The target is the flagellar biosynthetic protein FliS from Polynucleobacter.

Target sequence: MNKAALKYADGNNLTSVMAADARELIVLIHERIFDHLTTAKKALENDQMPADSFVKASDLIIKGLLGCLDYKKGKEIAENLSVIYLWSIQELISARAERSADKVQDVINTLTPLYEAWVEISDRV

Starting minibinder: YRGLSDDELVEVLSEQNEALADAFETAREKVENGEADENDEDVRNYKLMARAVRRILRRKLGIDL

Predicted complex (target, then binder):
Amino acid sequence: MNKAALKYADGNNLTSVMAADARELIVLIHERIFDHLTTAKKALENDQMPADSFVKASDLIIKGLLGCLDYKKGKEIAENLSVIYLWSIQELISARAERSADKVQDVINTLTPLYEAWVEISDRV
Amino acid sequence: YRGLSDDELVEVLSEQNEALADAFETAREKVENGEADENDEDVRNYKLMARAVRRILRRKLGIDL
């Protein structure tokens, strides 16, 4: 049937395989965040309050991105990522309070270069 | 992994993240020590992420690194 899965059975380097899994998971988490943010933006454009979408997006940023940072190993990159993630969380709080679809889009635009970098790292030209 | 819930994705990432953090740590140390091999994919990945982060900080948040 399929696949490339048989090639991994031939390798002995579990560390490289596990690093690849983390990269894929991070890409998926960004995609889920964007799904929730897009849902929230569209709801706001229809004069609805998408509280559930705001919570889901914020939880993924807090738990999946901010909460998985390793400050000892990552040092400056981890610290700088935390600044971006905390800004994003604060901006979403403001977007919800103000019912601002534009601020939701600002968070999407801010996180997109990180997502694109992770996609490129995952070898997805 | 696409079939996992949001909470399940986070949980699996927290279990798998150490290898990635180790790769970034090693790549950063090579760059800082002047020992980076231009063909080292972990060094390339580190530099890609560092560049993306720096661009966002400068462009969106007004922080110049």

All structures and outcomes here are computed predictions about the binding interface, and none has been measured.

Q: In the binder, Q16 of helix 1 rests on target L25, and M49 of helix 2 lies against target A117, W118 and I121. Is Q16N+M49V predicted to bind less well than the starting design?

A: No, it is predicted to bind better, and it becomes the parent sequence, the best design so far. N16 only grazes the target, while V49 sits against target I77 and W118, and binder R44 gains a salt bridge to target E120. A compact valine may let helix 2 settle more snugly, though this round cannot separate the substitutions.

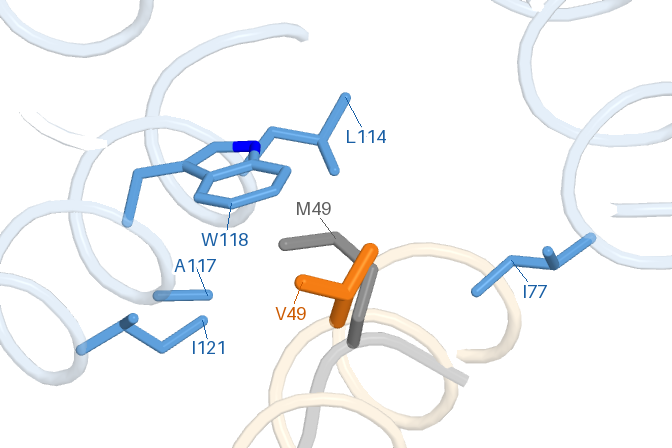
M49V near target I77, W118 and I121, with the old side chain gray, the new one orange and target residues blue. Here and below, any dashes link polar atoms that lie close in one sampled model; only those that persist from model to model count as bonds in the text.

Q: Binder N16 brushes target M18 and A22, and A23, also in helix 1, brushes target T15. What would you anticipate from N16Q+A23Q?

A: Essentially no change in predicted binding, so the parent stays. Q16 meets target D21, and Q23 touches target A19 and hydrogen-bonds to target R23. Restoring glutamine at 16 has no evident cost, which hints that V49 drove the earlier gain, unless Q23 masks a loss.

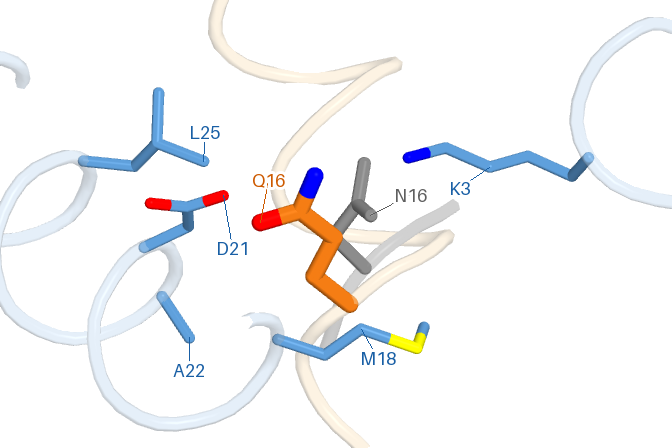
N16Q near target M18, D21, A22 and L25.

Q: Binder D6, early in helix 1, forms a salt bridge with target R32, hydrogen-bonds to target H36 and touches target L60. In what direction, if any, would D6Y move predicted binding?

A: Sharply downward, and the substitution is dropped. Y6 lies against target D59 and L60 but makes neither polar link. A bulky, neutral ring seems a poor replacement for a small carboxylate beside arginine and histidine.

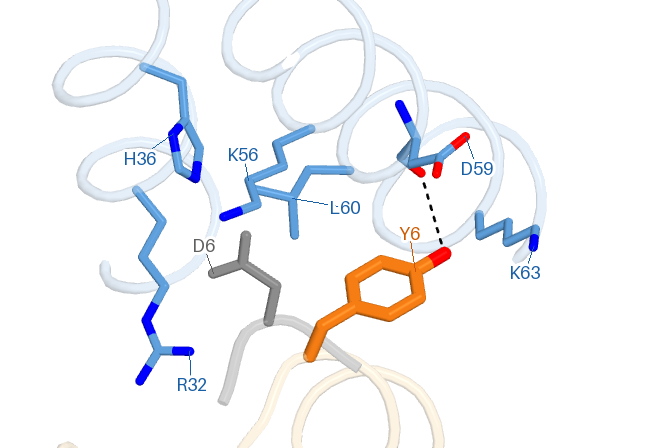
D6Y near target R32, H36, D59 and L60.

Q: Please excuse the basic question, but binder L13 in helix 1 nestles among target A22, L25, I26, I29 and C68, so what does L13K do to predicted affinity?

A: It reduces it, and leucine stays. K13 keeps most of those neighbours, but binder N17 loses its hydrogen bond to the backbone of target C68. The likely cost is placing a charge in a greasy pocket with no acidic partner.

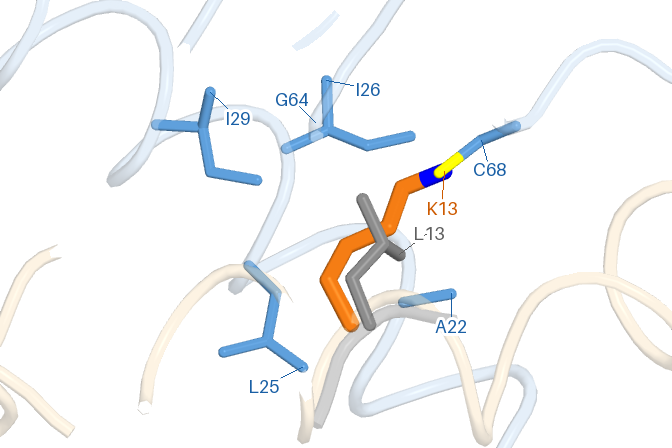
L13K among target A22, L25, I26, I29 and C68.

Q: Binder D6 engages target R32 and H36, while R44 in helix 2 pairs with target E120 and lies against target R124. Is D6V+R44K expected to bind more tightly than the parent sequence?

A: No, predicted binding is weaker, and neither is kept. V6 touches target D59, L60 and K63 without the polar links. K44 loses the bridge to target E120 yet remains near the positive target R124. Either lost pairing could contribute.

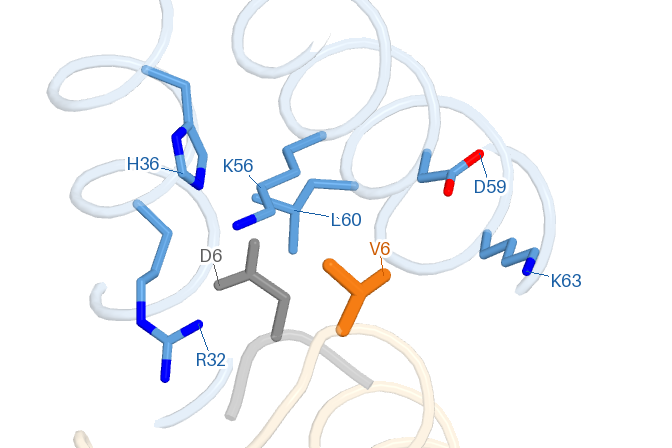
D6V near target R32, H36, L60 and K63.

Q: In binder helix 1, V10 rests on target K63 and G64, and E25 on target K73. Is V10E+E25W predicted to bind less well than the parent?

A: Yes, far less well, so the parent stands. E10 touches target L60 and K63 without forming a salt bridge, and W25 still meets target K73. Binder R28 loses its hydrogen bond to that lysine's backbone. A charge at the close-fitting position 10 or bulk at 25 could be responsible.

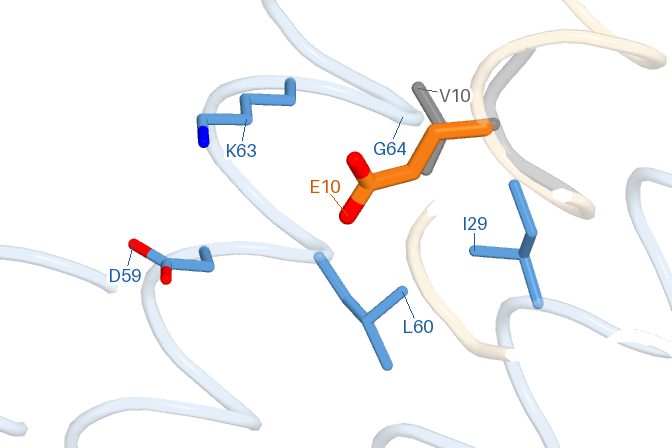
V10E near target L60, K63 and G64.

Q: Binder L4, in the opening loop, makes a backbone hydrogen bond to target R32, and N45 in helix 2 touches target I121. What would you anticipate from L4I+N45D?

A: A predicted improvement, and both enter the parent sequence. I4 keeps the backbone bond. D45 retains target I121 and adds salt bridges to target R23 and R124, while binder D42 also pairs with target R23. Matching acid to these arginines is the plausible explanation, although N45D is not tested alone.

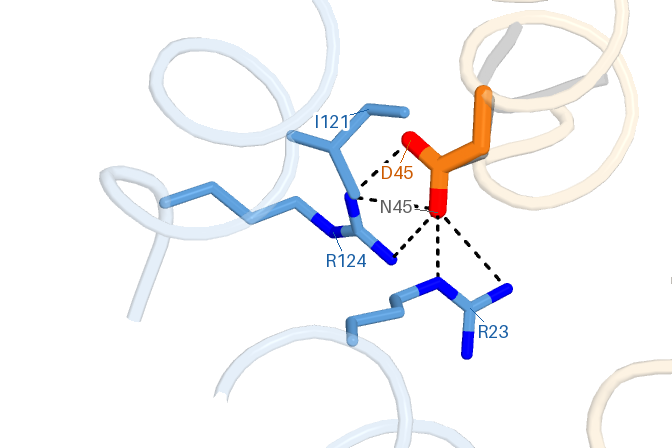
N45D near target R23, I121 and R124.

Q: Binder D6 pairs with target R32 and H36, and D42 in helix 2 with target R23. In what direction, if any, would D6E+D42N move predicted binding?

A: Downward, so both aspartates stay. E6 preserves the salt bridge and hydrogen bond, whereas N42 offers target R23 only a hydrogen bond. The lost charge may be the cause, but glutamate's extra length could also fit less comfortably.

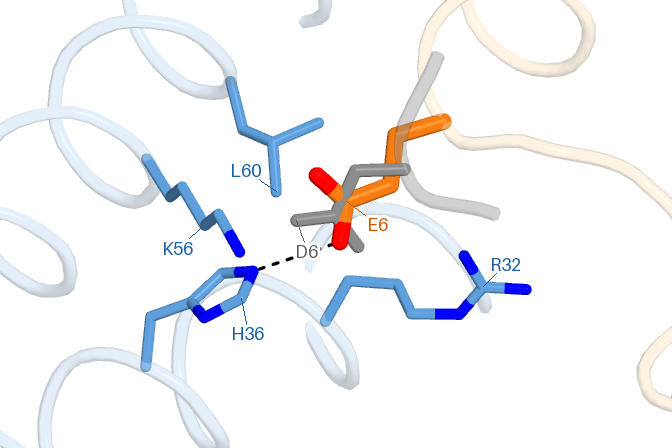
D6E near target R32, H36 and L60.

Q: In binder helix 1, L9 lies against target L25, L28, I29 and R32, and N17 hydrogen-bonds to the backbone of target C68. What does L9M+N17A do to predicted affinity?

A: It leaves it about where it was, and the parent is retained. M9 keeps the hydrophobic neighbours but leaves target R32, and A17 simply rests on target C68. Methionine apparently serves this greasy patch, and the N17 bond looks dispensable in this pairing.

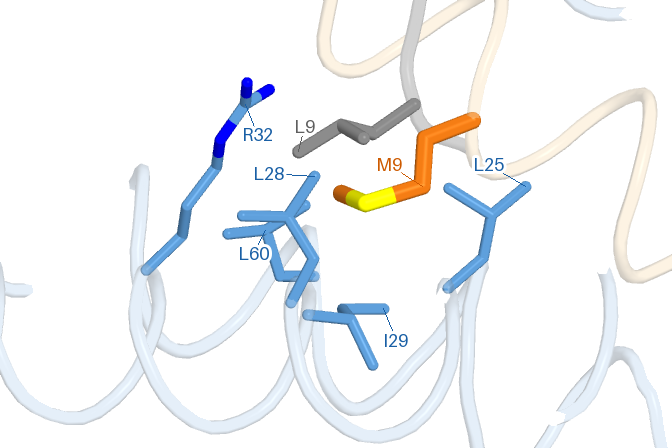
L9M near target L25, L28, I29 and R32.

Q: Binder I4 bonds through its backbone to target R32, which D6 engages along with target H36. Is I4W+D6Y expected to bind more tightly than the parent?

A: No, predicted binding is much weaker, and the pair is discarded. W4 keeps the backbone bond, but Y6 retains only target L60. D6Y alone was already very costly, so it probably accounts for much of this decline.

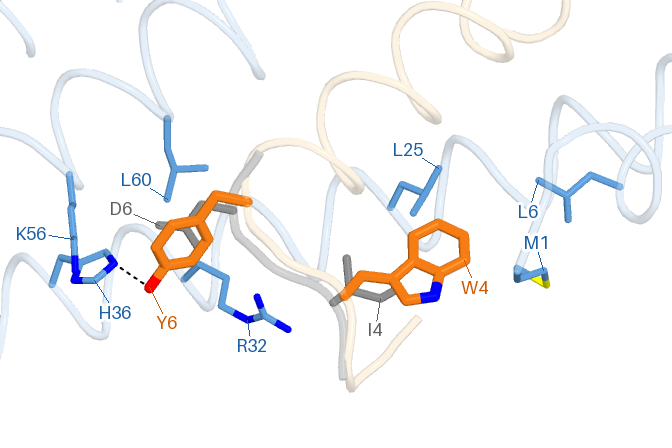
I4W+D6Y near target L25, R32, H36 and L60.

Q: Binder G3, in the opening loop, has no consistent target contact, while A52 in helix 2 touches target P113 and L114. Is G3Q+A52K predicted to bind less well than the parent?

A: No, about as well, and the parent is unchanged. Q3 skims target Y8 and R32, and K52 keeps target P113. Both positions probably have room for a longer side chain to reach toward solvent.

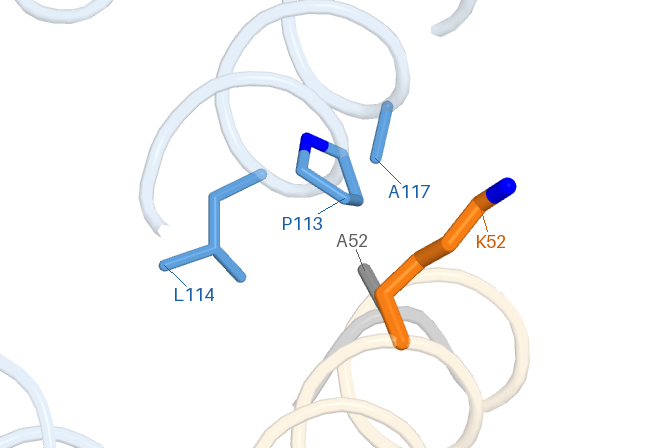
A52K near target P113, L114 and A117.

Q: Binder I56 in helix 2 contacts target I84, T110, P113 and L114. What would you anticipate from I56T?

A: Essentially no change in predicted binding, and isoleucine stays. T56 holds target I84 and T110 but gives up the others. Threonine's similar branched shape may preserve enough of the fit.

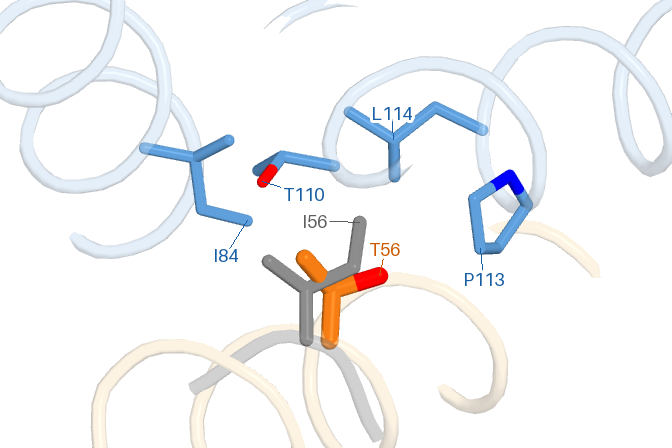
I56T near target I84, T110, P113 and L114.

Q: Binder F24 in helix 1 lies against target W118, and L65, at the chain's end, grazes target N80. In what direction, if any, would F24W+L65H move predicted binding?

A: Steeply downward, so neither is adopted. W24 adds target I77, and H65 brushes target E76 and N80. Further off, binder L13 loses target A22 and I26. The larger ring may lever helix 1 out of position, though an effect of H65 cannot be excluded.

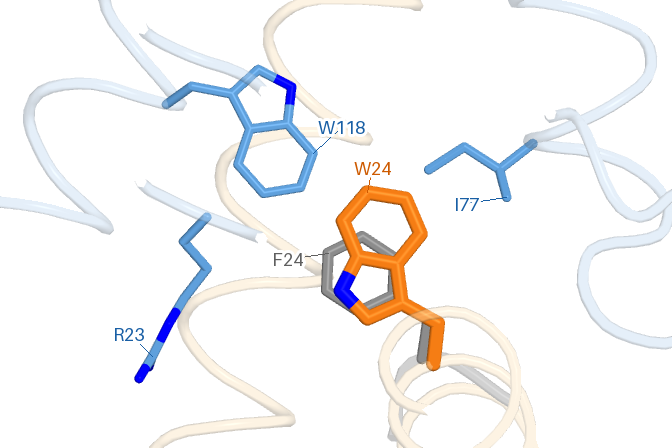
F24W near target R23, I77 and W118.

Q: Binder L57 in helix 2 sits against target N80, V83 and I84. What does L57F do to predicted affinity?

A: It raises it, and F57 joins the parent sequence. Its neighbours are the same, so the contacts alone do not explain the gain. The broader ring may cover this largely hydrophobic surface more fully.

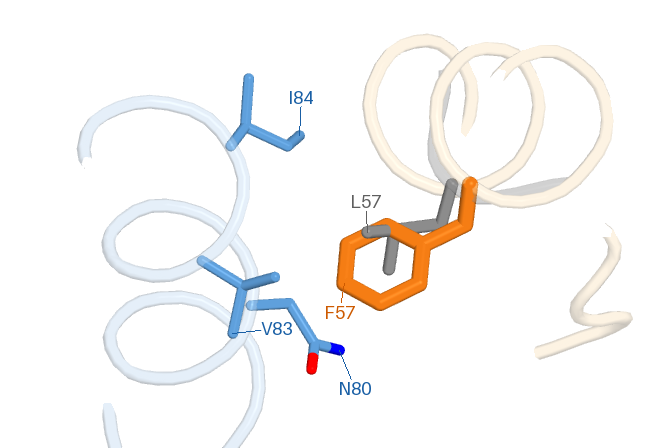
L57F against target N80, V83 and I84.

Q: Binder D6 still links to target R32 and H36. Is D6K expected to bind more tightly than the new parent?

A: No, predicted binding is far weaker, and aspartate remains. K6 forms a salt bridge with target D59 and touches target L60, but loses both original links. Salt bridges seem not to be interchangeable here, and a positive charge near target R32 is probably unwelcome.

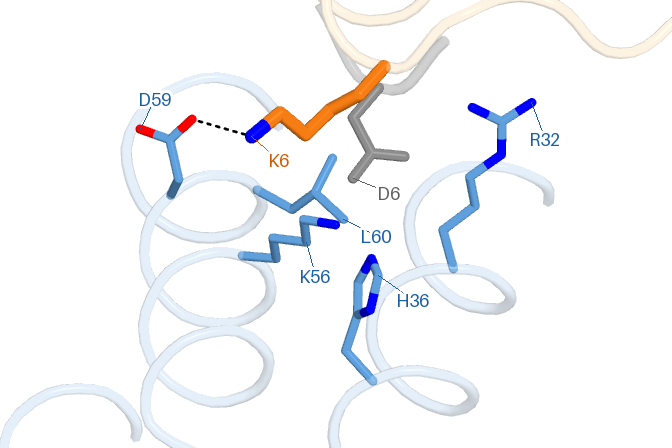
D6K near target R32, H36, D59 and L60.

Q: Binder V10 rests on target K63 and G64, and R44 pairs with target E120. Is V10H+R44F predicted to bind less well than the parent?

A: Yes, less well, and both are set aside. H10 keeps the same neighbours, while F44 trades the salt bridge for contact with target R124. Losing that bridge or crowding position 10 could each explain the decline.

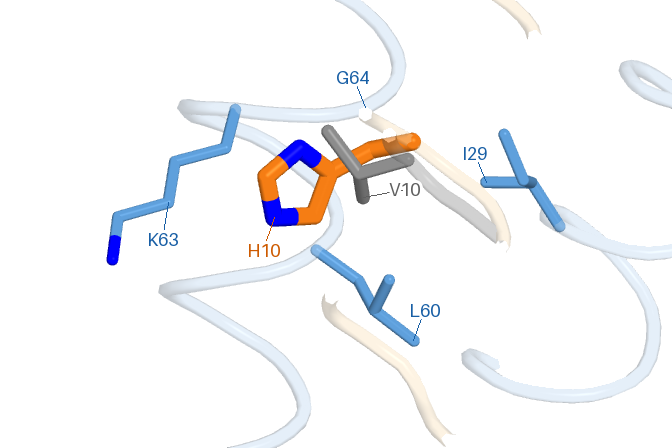
V10H near target L60, K63 and G64.

Q: In binder helix 1, S14 grazes target C68, while R28 hydrogen-bonds to the backbone of target K73 and touches target K75. What would you anticipate from S14L+R28M?

A: Essentially no predicted change, so the parent holds. L14 settles against target C68, and M28 meets target G74 without the hydrogen bond. Either that bond matters little or the added packing offsets its loss.

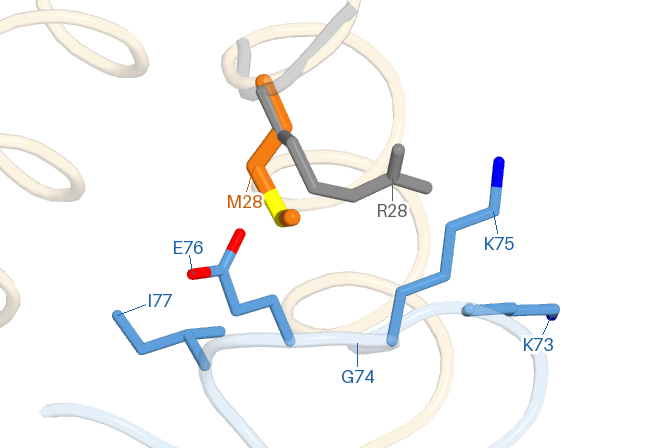
R28M beside target K73, G74 and K75.

Q: Binder D6 engages target R32 and H36, and the terminal L65 now rests on target N80. In what direction, if any, would D6M+L65S move predicted binding?

A: Far downward, and neither is kept. M6 touches target D59 and L60 with no polar links, and S65 has no lasting contact. The result fits the other losses at position 6, although S65 may add to it.

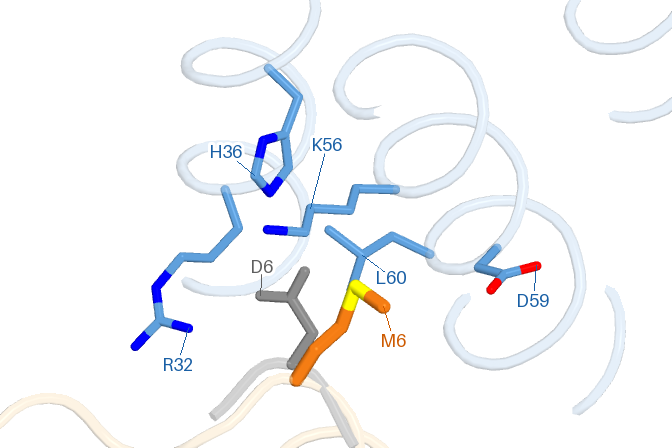
D6M near target R32, H36, D59 and L60.

Q: Binder V12 in helix 1 touches target L25. What does V12H do to predicted affinity?

A: It leaves it essentially alone, and valine stays. H12 keeps target L25 and also reaches target M18, suggesting an edge position with space to spare.

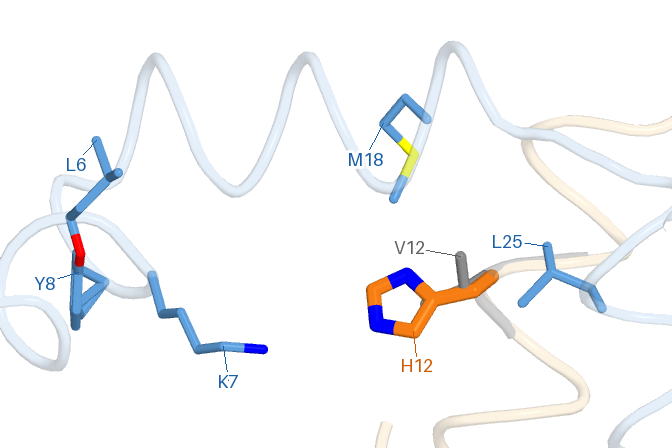
V12H near target M18 and L25.

The best design overall carries L4I+Q16N+N45D+M49V+L57F. It is predicted to bind far better than the starting design, and its interface is modelled with confidence.

Final sequence: YRGISDDELVEVLSENNEALADAFETAREKVENGEADENDEDVRDYKLVARAVRRIFRRKLGIDL

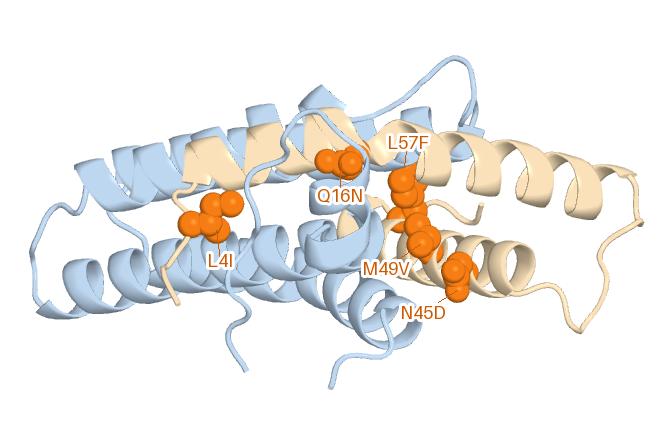
The final complex, with the target pale blue, the binder pale orange and side chains that differ from the start as orange spheres.

The predictions favor aspartate at binder position 6, facing target R32 and H36. Every variant that replaces it fares worse, even the one with glutamate, although only tyrosine and lysine are tried alone. They also favor hydrophobic side chains at binder 9 and 13 against the patch around target L25 and I29, and disfavor lysine at 13. Binder V10 and F24 are best left alone, since larger replacements appear only in declining pairs.

Along binder helix 2, the predictions favor a compact valine at 49 against target I77 and W118, and phenylalanine at 57 over target N80, V83 and I84. Aspartates at binder 42 and 45 suit target R23, and arginine at binder 44 suits target E120. Of these, only F57 is supported by a lone substitution. Binder positions 3, 12, 52 and 56 tolerate the changes tried, but extra contacts at the edges bring no predicted gain by themselves.